A methionine on one of the target's helices sits at the heart of this site, in a nonpolar patch next to a strand whose backbone is open for pairing. The target is a bacterial DSP-PTPase phosphatase fused to an NAD+ kinase domain-containing protein, and the sequence may cover just one domain.

Target: MVNTIFNFYAYSNKLAAGGQPTEEQIIALKDDGFEAIVSISPTSTKNYLPAEAEVTEKLNLEYVHYPIDCSNLKDNHYHMFKNIMKGLAGKKVFVHCGGNIKSSNLIHMYNVLEHGVSEKESIKELKRIQQPEEKWFDYFKRMGLQGLS

Starting minibinder, 71 residues: MTEEEIERIQKQAGKAIAFYLKNVPKRITIPDPSSDYSDEQYAEELRKLFRLLYDRMTPEQREELLKELAQ

Structure prediction before any mutation:
């Protein structure tokens, strides 16, 4: 079941995020009608699944791997994430990293900046998933959010 | 390579990736921007990705992409 994925969160019937799925959980994503998986985990991530791309392809899911090491957040990290999400518009997408910290932060930005979701409401949603670190609030402000905490 | 050229390459690659995902649903692995690459080395990796994606497109898709990049 997809809700067993670590720190799983469904934003809508077309978008969910979570931590690193196992092979069995990727099968569950396919069975739940997901069409694409976006991984932003570096291959050095502690719980990285080496077979992820291969399993995903065998299930005929679209697979995008854009590893982000957030030790130095650059403007293009968000811009590339934005373009990936725009390219997958209309599909049922699962976005993940190791623990849904990076994924949920990027989706918060995406919802506010690209879809006009109230930052006040979006930050409440984000806090149901995790408490962002100070560097992420700095990044939110840098990329055009108010940085509400 | 200038900072302006690096930014242009990043922007064009992002648009090409969005276009590719809409029109050619296949696997994409994007180079890690936070690895040991300098900004110039990363821009070169994005040029390589752009050429790869472009070569996988039909002539009609290439023309459509170029129109989008010109906007």
């Amino acid at each position: 079941m997809v809700n067993t994925i670590f720190n799983f969160y469904a934003y809508s019937n077309k978008l969910a995020a979570g931590g690193q799925p196992t092979e069995e959980q990727i099968i569950a994503l396919k069975d739940d009608g997901f069409e694409a998986i976006v991984s932003i985990s570096p291959t050095s991530t502690k719980n990285y699944l080496p077979a992820e791309a291969e399993v995903t392809e065998k299930l005929n899911l679209e697979y995008v791997h854009y590893p982000i090491d957030c030790s130095n957040l650059k403007d293009n990290h968000y811009h590339m994430f934005k373009n990936i999400m725009k390219g997958l518009a209309g599909k049922k997408v699962f976005v993940h990293c190791g623990g849904n910290i990076k994924s949920s932060n990027l989706i918060h930005m995406y919802n506010v900046l690209e879809h006009g979701v109230s930052e006040k409401e979006s930050i409440k949603e984000l806090k149901r998933i995790q408490q962002p670190e100070e560097k992420w609030f700095d990044y939110f402000k840098r990329m055009g959010l108010q940085g509400l905490s | 390579m200038t900072e302006e050229e690096i930014e242009r390459i990043q922007k064009q690659a992002g648009k090409a990736i969005a276009f590719y995902l809409k029109n050619v649903p296949k696997r994409i692995t994007i180079p890690d921007p936070s690895s040991d690459y300098s900004d110039e080395q990363y821009a070169e990796e994005l040029r390589k990705l752009f050429r790869l994606l472009y070569d996988r497109m039909t002539p009609e898709q290439r023309e459509e992409l170029l129109k989008e990049l010109a906007q």

Every structure here is a prediction, and every binding outcome is computed from those modelled interfaces, not measured.

The binder's first helix lays Ile17 against that methionine, target Met80, and sets Leu21 among nearby hydrophobic side chains. Binder Ile28 and Ile30 pair backbones with target Tyr63 and His65, and the following loop reaches target His77. Below, all binder residues mentioned are numbered under 40 and all target residues over 40.

## Design 1: R27K

Arg27, on the binder's strand, forms a salt bridge with target Glu57 and rests against Ala53 and Tyr63. With lysine, predicted binding is essentially unchanged. Lys27 still touches Glu57 and Tyr63 and hydrogen-bonds to the Leu61 backbone, which may offset the lost salt bridge. The starting design remains the running best.

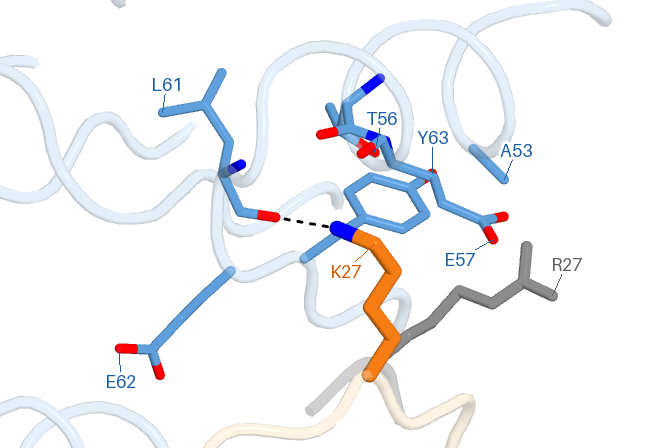
R27K near target Ala53, Glu57, Leu61 and Tyr63, with the old side chain gray, the new one orange and target residues blue. Each close-up shows one of several predicted models, with close polar atoms joined by dashes; the text counts only contacts that most of the models share.

## Design 2: R27L

The same arginine, partner to target Glu57, now becomes an uncharged leucine. Predicted affinity holds about level, and Arg27 stays. Leu27 touches only Tyr63, so the salt bridge seems to contribute little, as is common for charge pairs that compete with water.

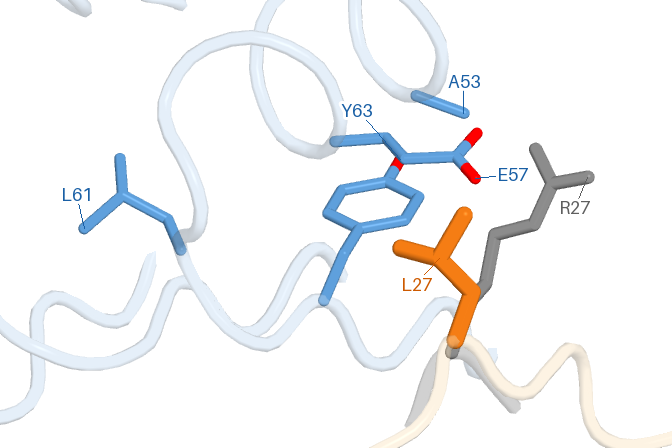
R27L beside target Ala53, Glu57, Leu61 and Tyr63.

## Design 3: K22W

Tryptophan replaces Lys22 of the first helix, which touches target Gly87 and shares a backbone hydrogen bond with it. This design comes out behind in the prediction. Trp22 keeps those interactions and adds Ala89, so the contacts don't explain the loss. Possibly much of the large ring is left exposed.

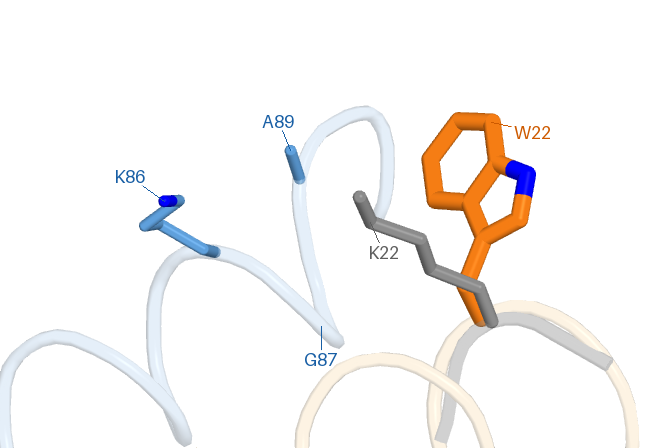
K22W next to target Lys86, Gly87 and Ala89.

## Design 4: P33Y

Binder Pro33, in the loop after the strand, lies against target Tyr66 and His77. Tyrosine here is predicted to boost binding, and this becomes the running best. Tyr33 leaves Tyr66 but spreads across Lys74, Asn76 and His77, and its backbone hydrogen-bonds to His77. The broad ring, along with a backbone NH that proline lacks, plausibly outweighs the hydrogen bond lost between binder Ser34 and the target Asp69 backbone.

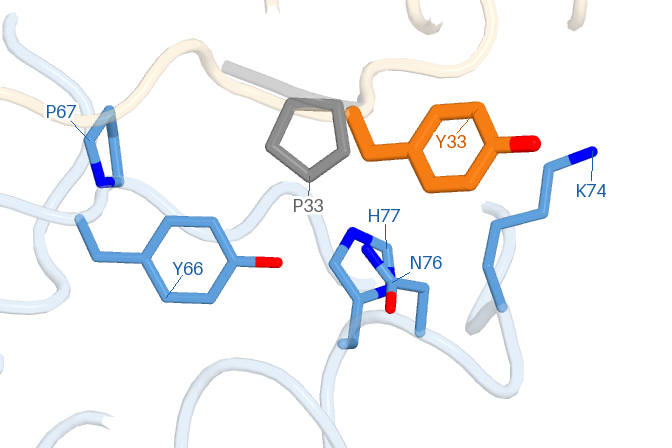
P33Y among target Tyr66, Lys74, Asn76 and His77.

## Design 5: I28V

Ile28 holds the binder's strand to target Tyr63 and His65 through backbone hydrogen bonds. When it is shortened to valine, predicted affinity increases, and the substitution is carried forward with Tyr33. The pairing survives, Val28 meets target Val64, and binder Ile17 reaches target Ile84.

Valine keeps the beta-branching that suits strands, and its smaller size may let helix and strand settle closer to the target. The Val64 contact alone is a weak explanation, since Ile28 also gains it in designs 1 and 2 without benefit.

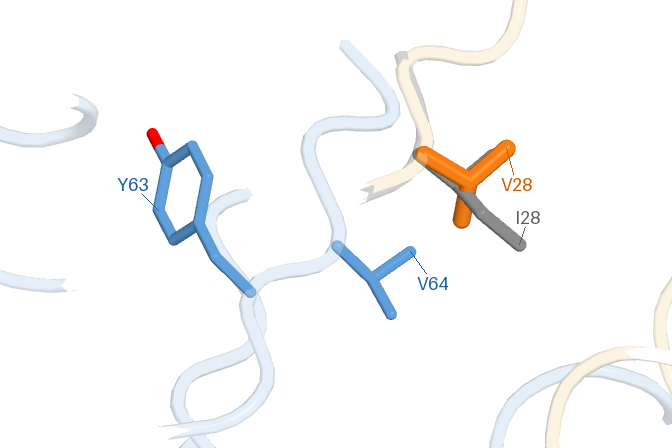
I28V alongside target Tyr63 and Val64.

## Design 6: G14E

Gly14 in the first helix only grazes target Met80 and Asn83. Putting glutamate there is predicted to diminish binding sharply, so glycine stays. Glu14 makes more contact, pressing against His79, Met80 and Asn83. The likely trouble is that it wedges a charged group into a tight, partly nonpolar gap, with no salt bridge to repay the cost of shedding water.

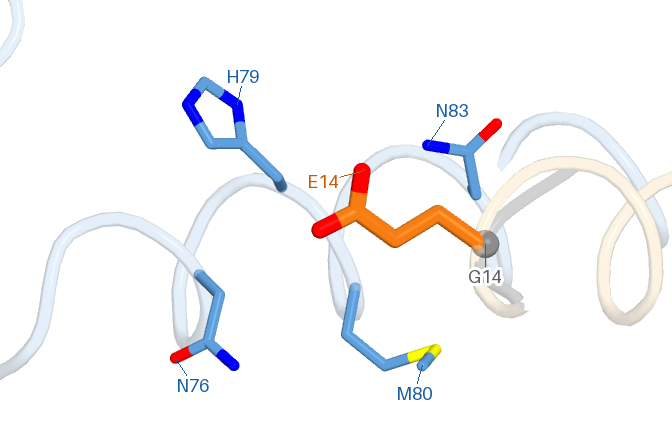
G14E facing target His79, Met80 and Asn83.

## Design 7: I30H

Histidine takes the place of strand residue Ile30, which pairs with target His65 and nestles against Tyr66, Met80 and Ile84. Predicted binding is greatly reduced, and the substitution is dropped. His30 retains the pairing and Tyr66 but loses Met80 and Ile84. A polar ring seems a poor match for that greasy patch, and new hydrogen bonds nearby, such as binder Asp32 to target Thr43, do not compensate.

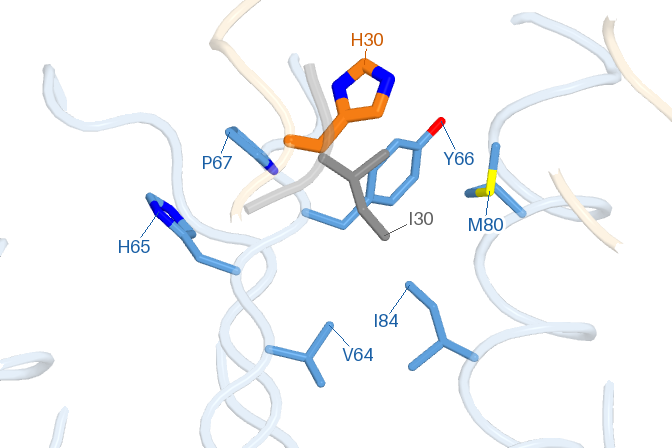
I30H with target His65, Tyr66, Met80 and Ile84.

## Design 8: K26G

Lys26, in the loop leading into the binder's strand, has no consistent contact with the target. With glycine in its place, the design comes out far ahead in the prediction and becomes the running best.

The Gly26 backbone hydrogen-bonds to target Glu62 and to the backbone of Tyr63, extending the strand pairing. Binder Arg27 also regains target Ala53, while Val28 loses Val64. Glycine can adopt backbone angles that strain other residues, which probably lets the loop turn toward the target's strand.

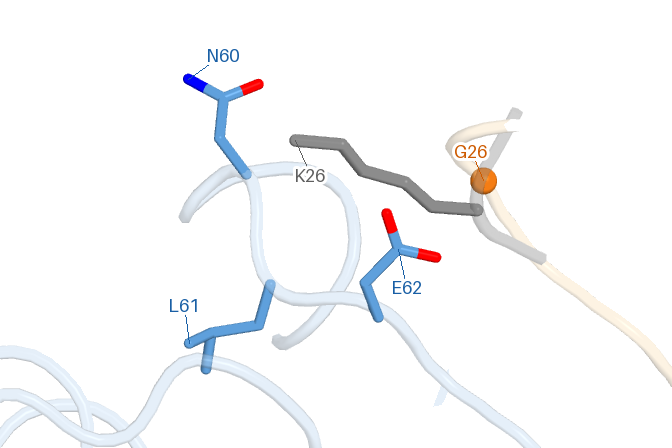
K26G near target Asn60, Leu61 and Glu62.

## Design 9: G26V

The new glycine, bonded through its backbone to target Glu62 and Tyr63, is exchanged for valine. Predicted affinity decreases steeply, and Gly26 is retained. Val26 merely brushes those residues, its hydrogen bonds gone, and binder Arg27 trades its Glu57 salt bridge for contacts including target Thr56. Since neither lysine nor valine makes the bonds that glycine does, backbone freedom looks like the requirement.

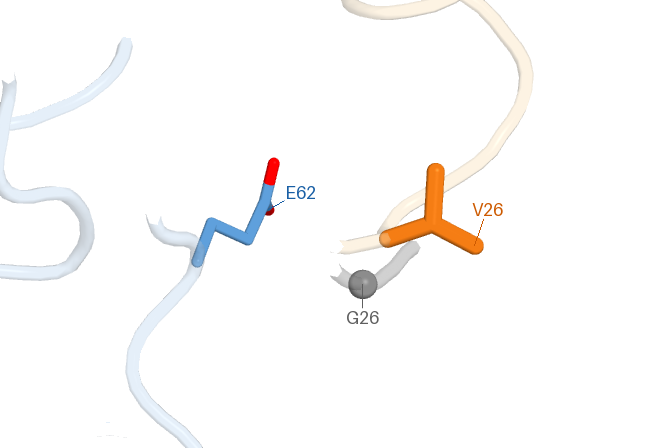
G26V beside target Glu62.

## Design 10: T29D

Thr29 on the binder's strand makes only glancing contact with target His65. Aspartate leaves predicted binding about where it was and is not adopted. Asp29 is just as peripheral, suggesting that this side chain matters little to the interface. Binder Ile17 and Arg27 lose touch with target Ile84 and Ala53, respectively, at no evident cost.

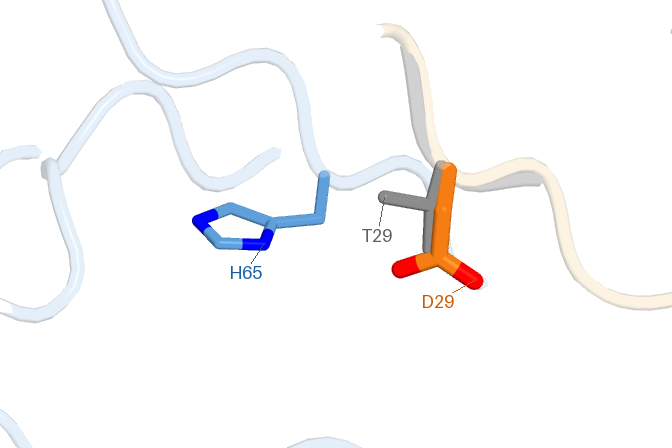
T29D next to target His65.

## Design 11: A13S

Serine adds a hydroxyl to Ala13, a first-helix residue at the fringe of target Met80. The prediction shows no real change in binding, so the running best stands. Ser13 likewise just skims Met80, probably too lightly for the added polarity to count.

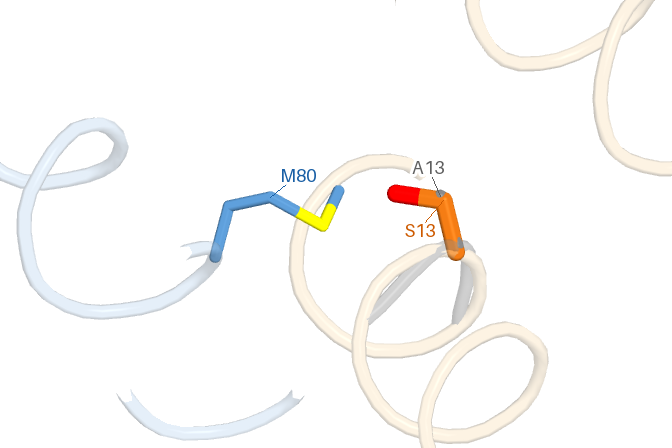
A13S near target Met80.

## Design 12: L21F

Binder Leu21 sits among target Val64, Ile84, Gly87 and Leu88, with its backbone hydrogen-bonded to Lys91. The phenylalanine version falls far behind in the prediction and is discarded. Phe21 loses Ile84 while keeping the rest, and distant binder Tyr33 comes away from target Asn76 and His77. That pattern suggests the rigid ring fits poorly and shifts the whole binder.

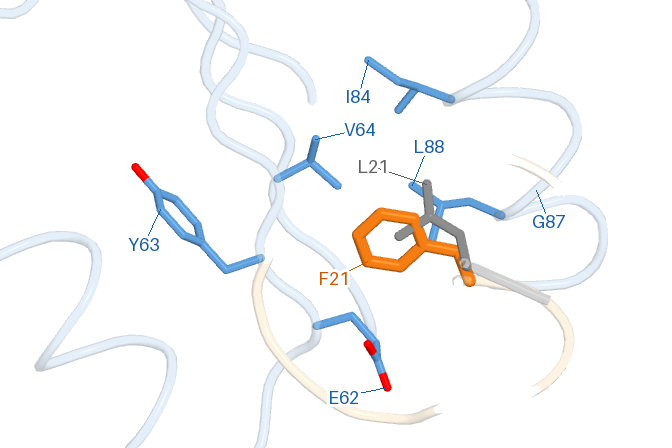
L21F among target Val64, Ile84, Gly87 and Leu88.

## Design 13: L21S

Small, polar serine now replaces the same leucine in its hydrophobic pocket. Predicted binding is strongly reduced, and Leu21 stays. Ser21 keeps target Gly87, Leu88 and the Lys91 bond but no longer reaches Val64 or Ile84. Taken with phenylalanine, this implies that the pocket needs both nonpolar character and a particular shape. Of the residues tried, only leucine touches Ile84.

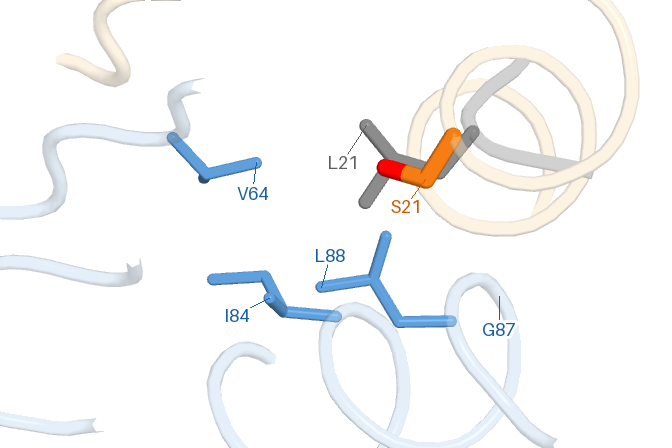
L21S with target Val64, Ile84, Gly87 and Leu88.

## Design 14: P31F

Pro31, just past the binder's strand, has only marginal contact with target Tyr66. Swapping in phenylalanine causes a large decrease in predicted affinity, so proline is kept. Phe31 hardly engages Tyr66 either, but elsewhere Gly26 loses its backbone bond to Tyr63, Arg27 loses Ala53, and Tyr33 loses Asn76. Proline's constrained backbone may be holding the segments on either side in position.

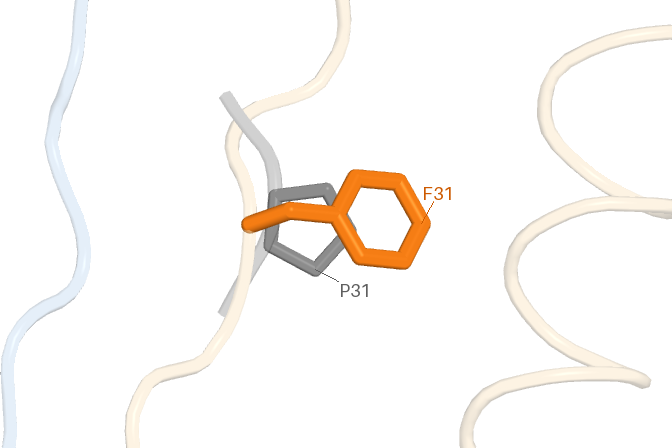
P31F, with no target residue close enough to be drawn.

## Design 15: A18L

Ala18 on the first helix, which rests against target Asn83, grows into leucine. The design finishes roughly even in the prediction and is not carried forward. Leu18 extends to Lys86 and Gly87 as well, and binder Ser35 gains hydrogen bonds to target Asp69, but Leu21 loses its bond to Lys91. There appears to be room here, with gains and losses perhaps cancelling.

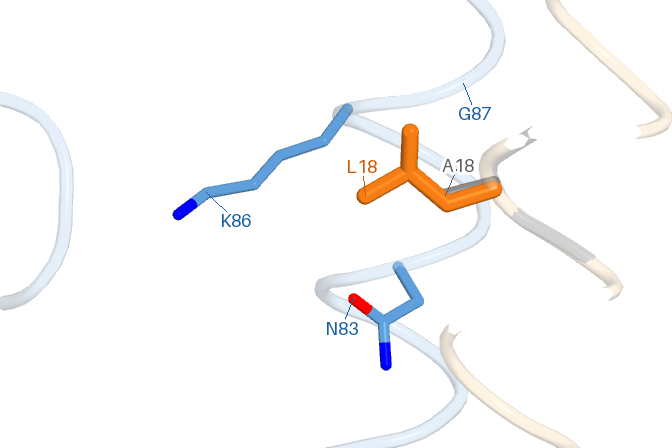
A18L against target Asn83, Lys86 and Gly87.

## Design 16: P25K

Lysine replaces binder Pro25, a loop residue that in the running best only brushes target Glu62. Predicted binding is effectively unchanged, and proline remains. Lys25 leans on Glu62 without forming a salt bridge, and any benefit may be offset by contacts lost at binder Ile17, Lys22 and Arg27.

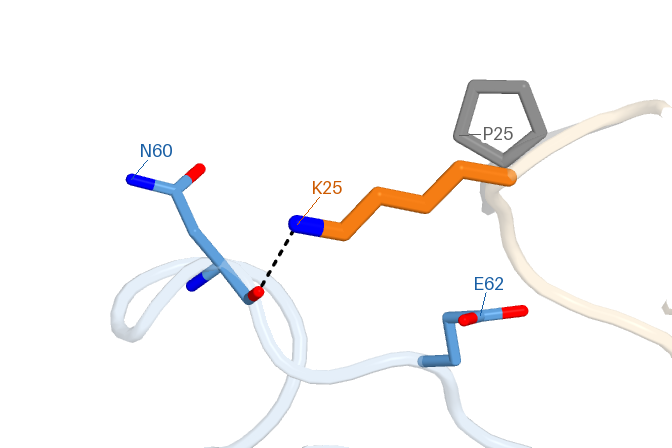
P25K near target Asn60 and Glu62.

## Design 17: S34Q

Binder loop residue Ser34, by now only lightly touching target Asp69, becomes glutamine. Predicted affinity stays about the same, as does the running best. Gln34 finds no lasting partner on the target, so presumably there is little to lose here and nothing gained.

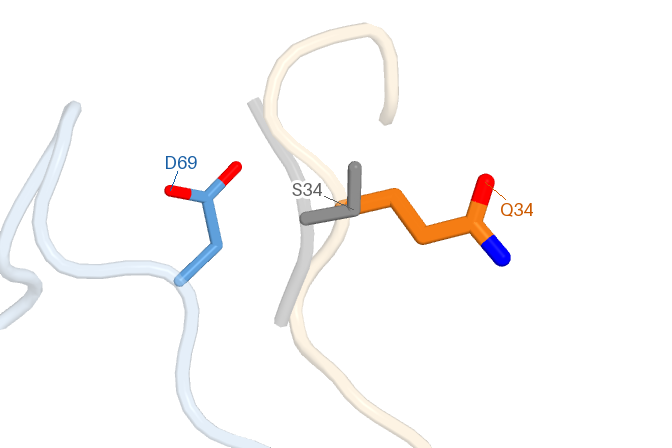
S34Q beside target Asp69.

## The overall best and what the target wants

Design 8 is the overall best, combining P33Y, I28V and K26G. Its predicted binding is greatly improved over the start, and its interface is modelled with confidence.

Final sequence: MTEEEIERIQKQAGKAIAFYLKNVPGRVTIPDYSSDYSDEQYAEELRKLFRLLYDRMTPEQREELLKELAQ

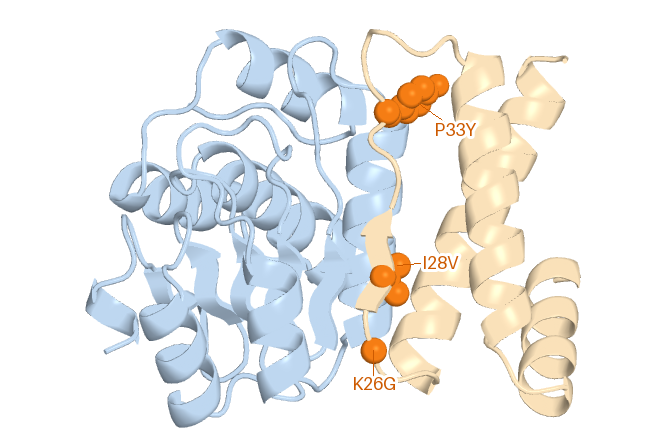
The final complex, with the target pale blue, the binder pale orange and the substitutions K26G, I28V and P33Y as orange spheres.

The predictions favor a binder that pairs its backbone with target Tyr63 and His65 while covering the adjacent hydrophobic patch with aliphatic side chains. On the binder, that means leucine at 21 and isoleucine at 30, joined by Ile17 around target Met80 and Ile84. They also favor glycine at 26 to extend the pairing, valine over isoleucine at 28, proline at 31, and tyrosine at 33 against target Lys74, Asn76 and His77.

The substitutions tried at binder positions 13, 18, 25, 27, 29 and 34 make little predicted difference, even when they remove a salt bridge. The ones to avoid are polar residues in the hydrophobic patch (Ser21, His30), large rings at 21, 22 or 31, glutamate at 14, and lysine or valine at 26. On this surface, the predictions appear to reward close fit and suitable backbone geometry more than added contact.